Designing a minibinder for the DEC-7 VWFD domain

The target is the VWFD domain of defecation cycle abnormal DEC-7 from Caenorhabditis elegans.

Target sequence: AAGYIYGEPHVITYDGIRYTMPGKGYYVLTMSDSPYHKLMVQVRLEQPDDTLWHAHVNATVITGVAVQENDSSIVQVYARKPMRRWRYRTDVYVDGTRRFFDKPHWKHQQFKHLDIRNPLQNMNQSEIVIMLKSGVGIRIFEGFGMLDVMVTLPPSYNTTCRPGESLSSSLNAPRGQRRCYTTLGLLGTYNNDPADDLTTPSGTVTRVQNPTTTASTTQMIYEQFASFWKIDGTNDK

Starting sequence of the 68-residue minibinder: GSEELFKEMKKIVSLSIKDLKKKGYDKDEIKYEIGFLFFLLKIKFRKRFKSEEEFEKIKEKLLKYFFN

This is the structural model for those sequences.
């Protein structure tokens, strides 16, 4: 299954819930803290500079993505800043070192427990693909200085239980596991139940009955759900 | 209407193109950079057009005006 965050941004959770959350700063896009999958994917959201573009909008765009699973290399991908001339569409860092993918020999590079590919780069678009050892895929599309992100989870991440649920008699429970470990964050739970997709770190659930993009619905989802996935405003990239 | 929206967008796009020319950007670089501006204008004027197709037609007219 796949989750998406794109545009201003719009979000589509793994279980199909759609919403818009134009927050600023760093957010947990998706995470897992299971014994087998310690995944963290974070995004950086920035508000466009209205003096630079002579237009103001109440929207944010993705300008950064950070990824690690278990003890893998840490990958950071940043969009170039607007109005800056540069040779590359994105800046890719692996364990703090900048890596380049613009030559044929560099289009597919291996790192600790992941590989990174740059299969598409042309005049209008660029793509970075991060493939983790577990089968998690992170696809990052760059266009016009902003990023769109798709996260694909392998079957080993899928559960049939809810956050915090006891698994004492469940066929889904691996040997001796007593609690359900499903994903959390802006992309929701990956448990085939959209009802708990919008779950905060504390377990509070926001229910979305009508997936319309109104100002009041967007505000409610941000206040009740998305803001709780915001990482402290420290700028420690 | 559509004519009024075209005029408003043209004014904004013209300012950005002027700024980019002052920074030494060539025609192809400017065309690429204003792609982000069109993303912003689509959001800014969302209530002023009926569909994405209408917006794309205005965008195409503006690109033709400035680059052809």

Every structure and outcome here is computed, with none measured in the lab.

The first mutant is L37M, in the binder's second helix, where leucine rests against target W53. The change seems to hurt predicted binding. Methionine still reaches W53, but neighboring binder F36 loses touch with target V61. The longer side chain may fit less neatly, and the starting design remains the parent sequence.

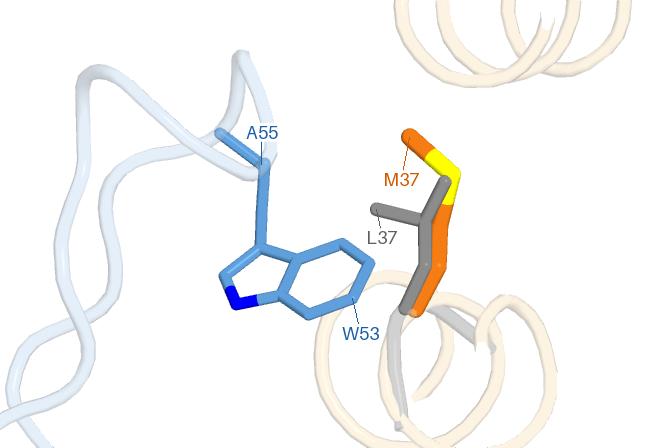
L37M beside target W53 and A55, with the old side chain in gray, the new one in orange and target residues in blue. Each close-up shows one of several predicted models, with close polar atoms joined by dashes; the description keeps to bonds found in a majority of the models.

Next comes D26T/E33P/F36M. Binder D26 lies in a loop with no steady target partner. In the second helix, E33 forms a salt bridge with target R80, and F36 sits among target P48, W53, V61 and M146. The prediction is a probable improvement, and this mutant becomes the parent sequence. P33 trades the salt bridge for nonpolar contact with target P82 and M83, while M36 exchanges target V61 for F144. A better hydrophobic fit could explain the gain, though no single substitution can take the credit.

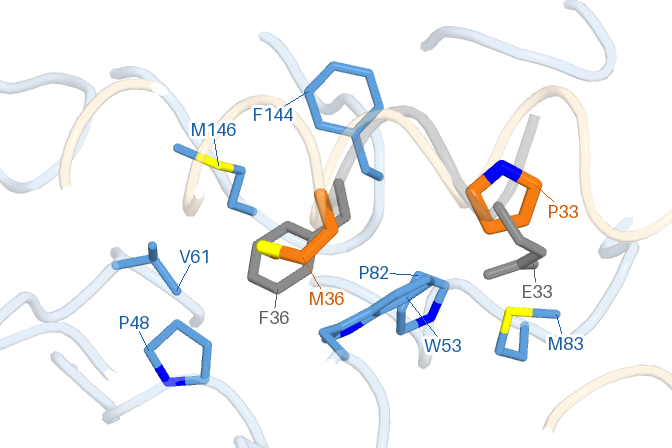
F36M and E33P with target P48, W53, V61, P82, M83, F144 and M146.

L37F puts an aromatic ring where the binder's leucine meets target W53. According to the structural model, it greatly decreases binding. Phenylalanine touches target W53 and A55, but binder I12, L15 and D19 all lose target H54. The bulky ring probably disturbs the way the first helix sits against that histidine.

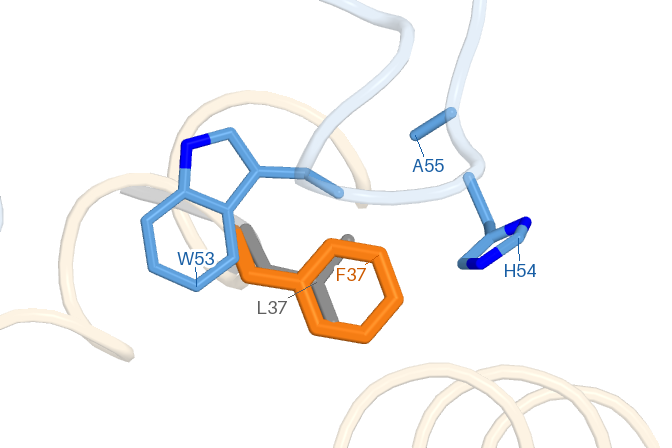
L37F with target W53, H54 and A55.

S16V, in the first helix, replaces a serine that touches target W53 and hydrogen bonds to its backbone. Predicted binding is improved, and the substitution joins the parent sequence. Valine gives up the hydrogen bond but lies against both target W53 and H54. Covering these rings with a small nonpolar group is apparently worth more than the polar contact.

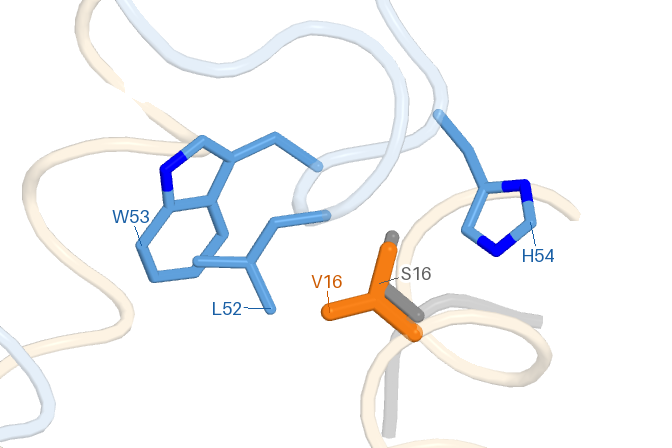
S16V with target L52, W53 and H54.

I43M changes a second-helix isoleucine that contacts target E8 and V57. In the model, this mutant engages the target far less strongly than the parent sequence does. Methionine keeps both partners and adds target A59, but binder R46 loses its salt bridge to E8, and binder Y32 loses contacts with target N124 and F144. The compact, branched isoleucine may seat the whole helix better.

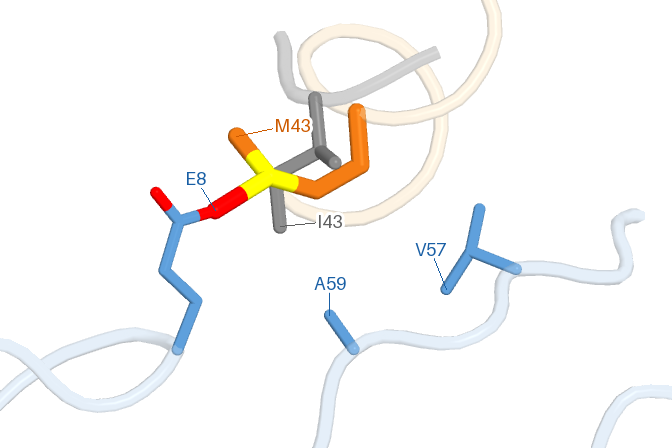
I43M with target E8, V57 and A59.

K23L swaps out a first-helix lysine that only grazes target L52. It seems to diminish predicted affinity. Leucine finds no lasting partner, while binder Y32 shifts away from target N124 and binder M36 loses target P48. The added hydrophobic surface probably has nothing to bury itself against.

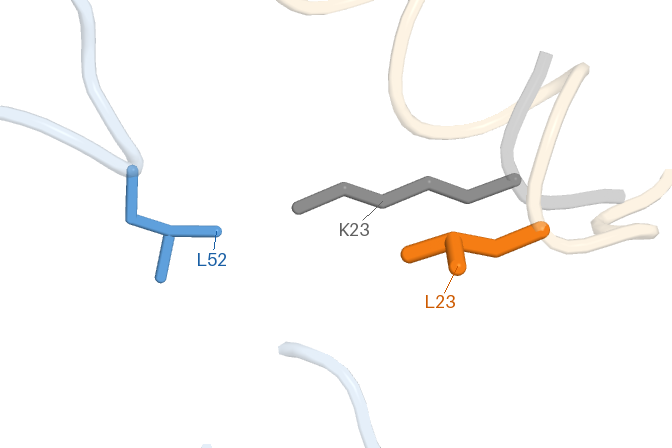
K23L beside target L52.

Y32E replaces a second-helix tyrosine that leans on target N124 and F144 and hydrogen bonds to their backbones. The change seems to do little to predicted binding, so tyrosine stays. Glutamate forms salt bridges with target R80 and R89 but also sits near the negative charge of target E142. Attraction and repulsion may roughly cancel.

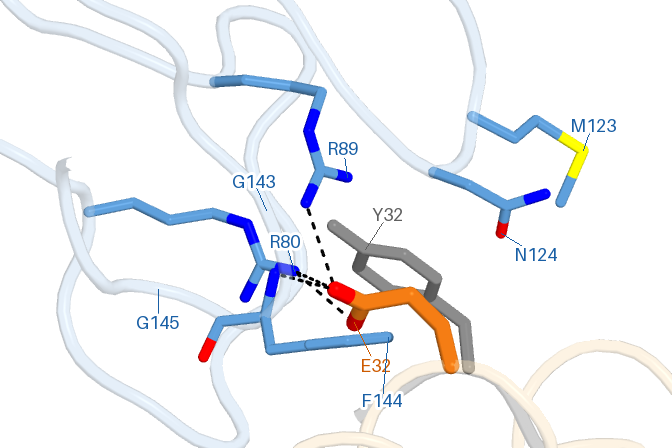
Y32E with target R80, R89, M123, N124, G143, F144 and G145.

R46K shortens the second-helix residue that forms a salt bridge with target E8. The computed result is a probable wash, and the parent sequence keeps arginine. Lysine makes no steady target contact here, which suggests that this salt bridge contributes little by itself.

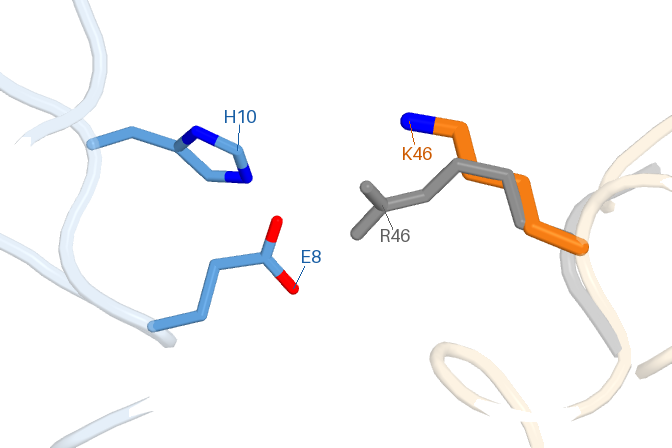
R46K with target E8 and H10.

D19L/P33F/G35M alters both helices. Binder D19 hydrogen bonds to target H54, P33 nestles against target P82 and M83, and G35 just brushes target F144. According to the model, the combination sharply decreases binding. The binder can no longer be placed reliably, so there are no new contacts to interpret. Crowding from the larger side chains and loss of the hydrogen bond are both plausible causes.

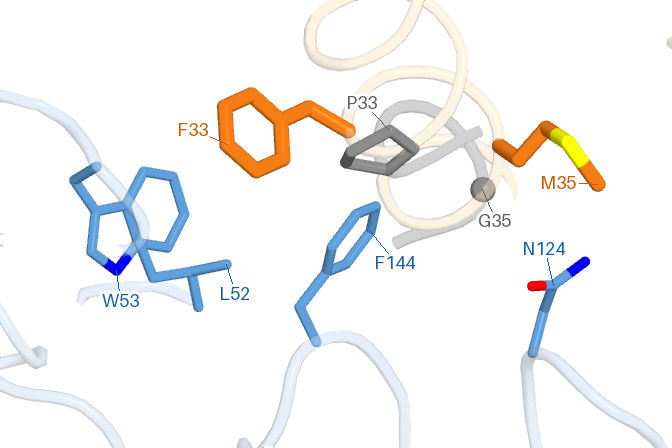
P33F and G35M, with the old binder laid onto the new pose, near target L52, W53, N124 and F144.

L15K/V16T/L37Q makes three binder positions more polar. L15 touches target H54, L37 touches target W53, and V16 touches both. Predicted binding is roughly preserved, and the parent sequence stays as it is. K15 still lies against H54, T16 keeps only W53, and Q37 both contacts W53 and hydrogen bonds to its backbone. That new bond may offset a loss of nonpolar contact, although the effects cannot be separated.

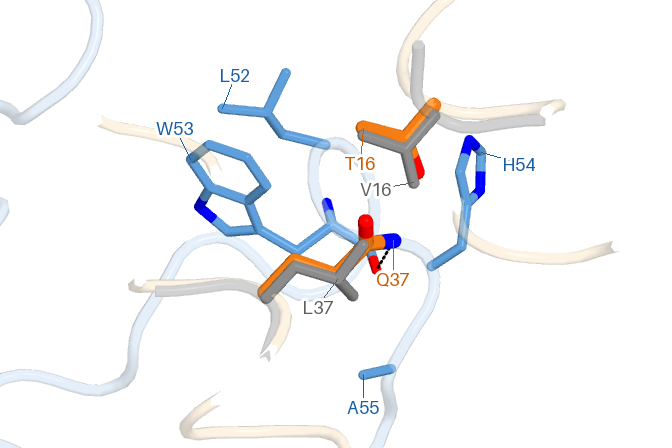
V16T and L37Q with target L52, W53, H54 and A55.

V16S/D28E/R46K changes the valine against target W53 and H54, a second-helix aspartate with no steady partner, and the arginine paired with target E8. This mutant is expected to engage the target less strongly than the parent sequence. S16 hydrogen bonds to the H54 backbone, E28 skims target R85, and K46 keeps the salt bridge this time. Since R46K alone changes little and S16V alone helps, losing valine is the likeliest cause.

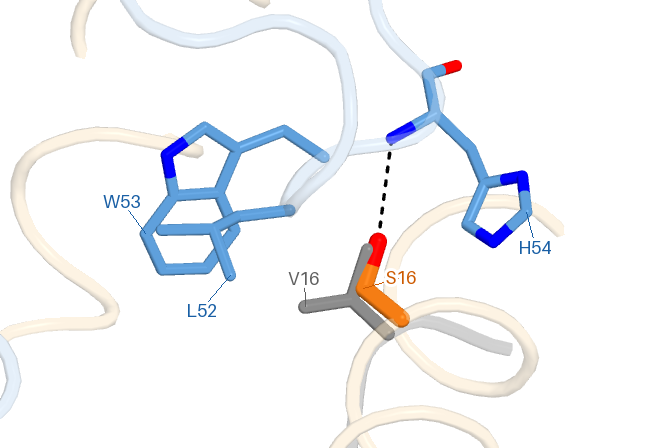
V16S with target L52, W53 and H54.

V16T/I34L/L37T centers on target W53, which binder V16 and L37 press against and I34 only just reaches. The combination seems to lower computed affinity. T16 holds on to W53 but loses target H54, T37 scarcely meets W53, and L34 has no stable contact. T16 also appears in a tolerated mutant, so thinner coverage from the second helix may be the problem.

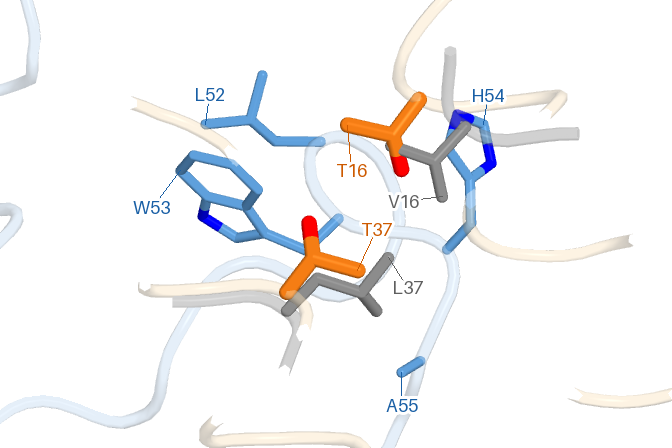
V16T and L37T with target L52, W53, H54 and A55.

L40I moves the branch point of a second-helix side chain that contacts target P48, W53 and A55. The change seems to help predicted binding, and it enters the parent sequence. Isoleucine retains P48 and W53 and reaches target V57 in place of A55, while binder I43 picks up target A59. The two side chains are alike in size and hydrophobicity, so shape probably makes the difference.

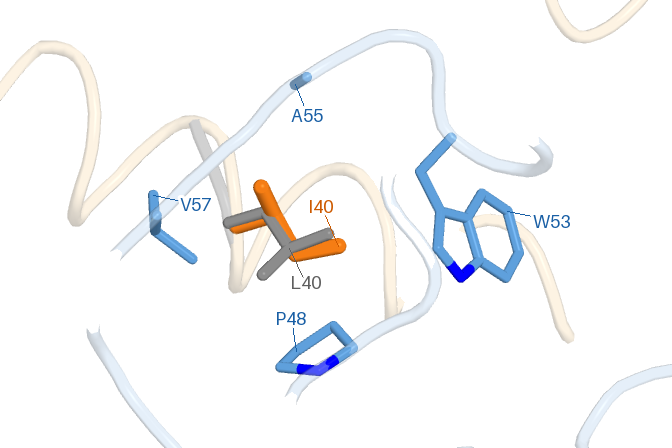
L40I with target P48, W53, A55 and V57.

L15H replaces the first-helix leucine lying against target H54. The prediction is a probable impairment. The new histidine still touches H54, but binder I12 loses its contact with that residue and binder D19 loses its hydrogen bond. A rigid ring may disrupt this cluster in a way that leucine, or the flexible lysine seen earlier, does not.

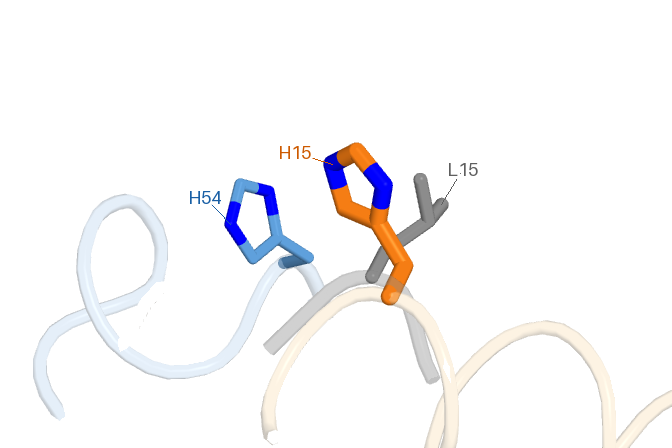
L15H beside target H54.

V16N/T26D/K31E changes the valine covering target W53 and H54, along with a loop residue and a second-helix residue that lack steady target contacts. According to the structural model, binding decreases greatly. N16 touches both rings and hydrogen bonds to the W53 backbone, yet binder I12 and L15 lose H54, and binder F39 loses target E8. A polar amide may unsettle this patch. Binder D26 and E31 find no partners, but their added negative charge could also matter.

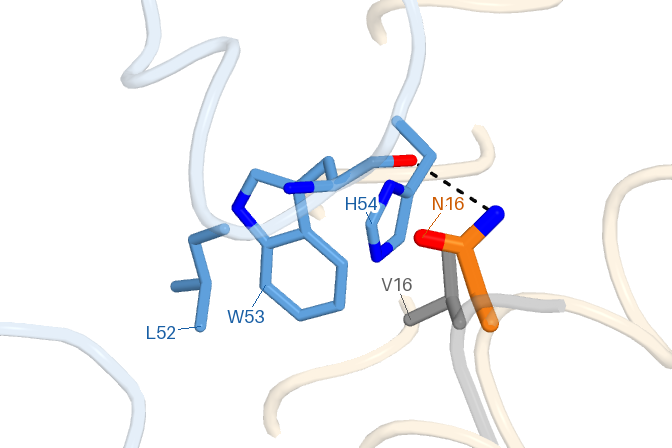
V16N with target L52, W53 and H54.

The best design overall carries S16V/D26T/E33P/F36M/L40I. It is predicted to bind far better than the starting design, and its interface is modeled with confidence.

Final sequence: GSEELFKEMKKIVSLVIKDLKKKGYTKDEIKYPIGMLFFILKIKFRKRFKSEEEFEKIKEKLLKYFFN

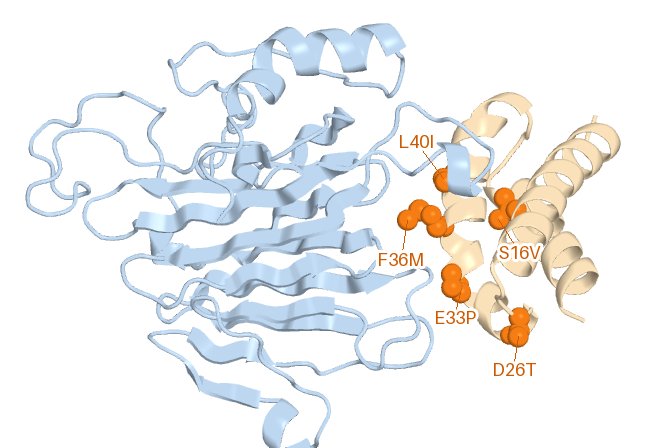
The whole final complex, with the target in pale blue, the binder in pale orange and side chains that differ from the start as orange spheres.

The predictions favor a binder that surrounds target W53 and H54 with modestly sized nonpolar side chains. Binder I12, L15 and V16 cover H54 while D19 hydrogen bonds to it, and V16, M36, L37 and I40 gather around W53. Valine at 16 and isoleucine at 40 have the clearest support, since each helps as a single substitution.

Along the second helix, the favored design sets M36 against target F144 and M146, F39 against target G7, E8, V61 and M146, and a branched I43 against target E8, V57 and A59. Binder P33, L20 and Y25 supply nonpolar contact around target M83, and binder E29 pairs with target R85. Binder positions 32 and 46 look more forgiving, accepting glutamate and lysine respectively.

The predictions argue against methionine or phenylalanine at binder position 37, methionine at 43, histidine at 15, serine at 16 and leucine at 23. Asparagine at 16, threonine at 37, leucine at 19 and bulky residues at 33 and 35 are suspect too, though seen only in combinations. On this target, an extra hydrogen bond or salt bridge is no guarantee of a predicted gain, and a close nonpolar fit that leaves the contacts around H54 intact is the better bet.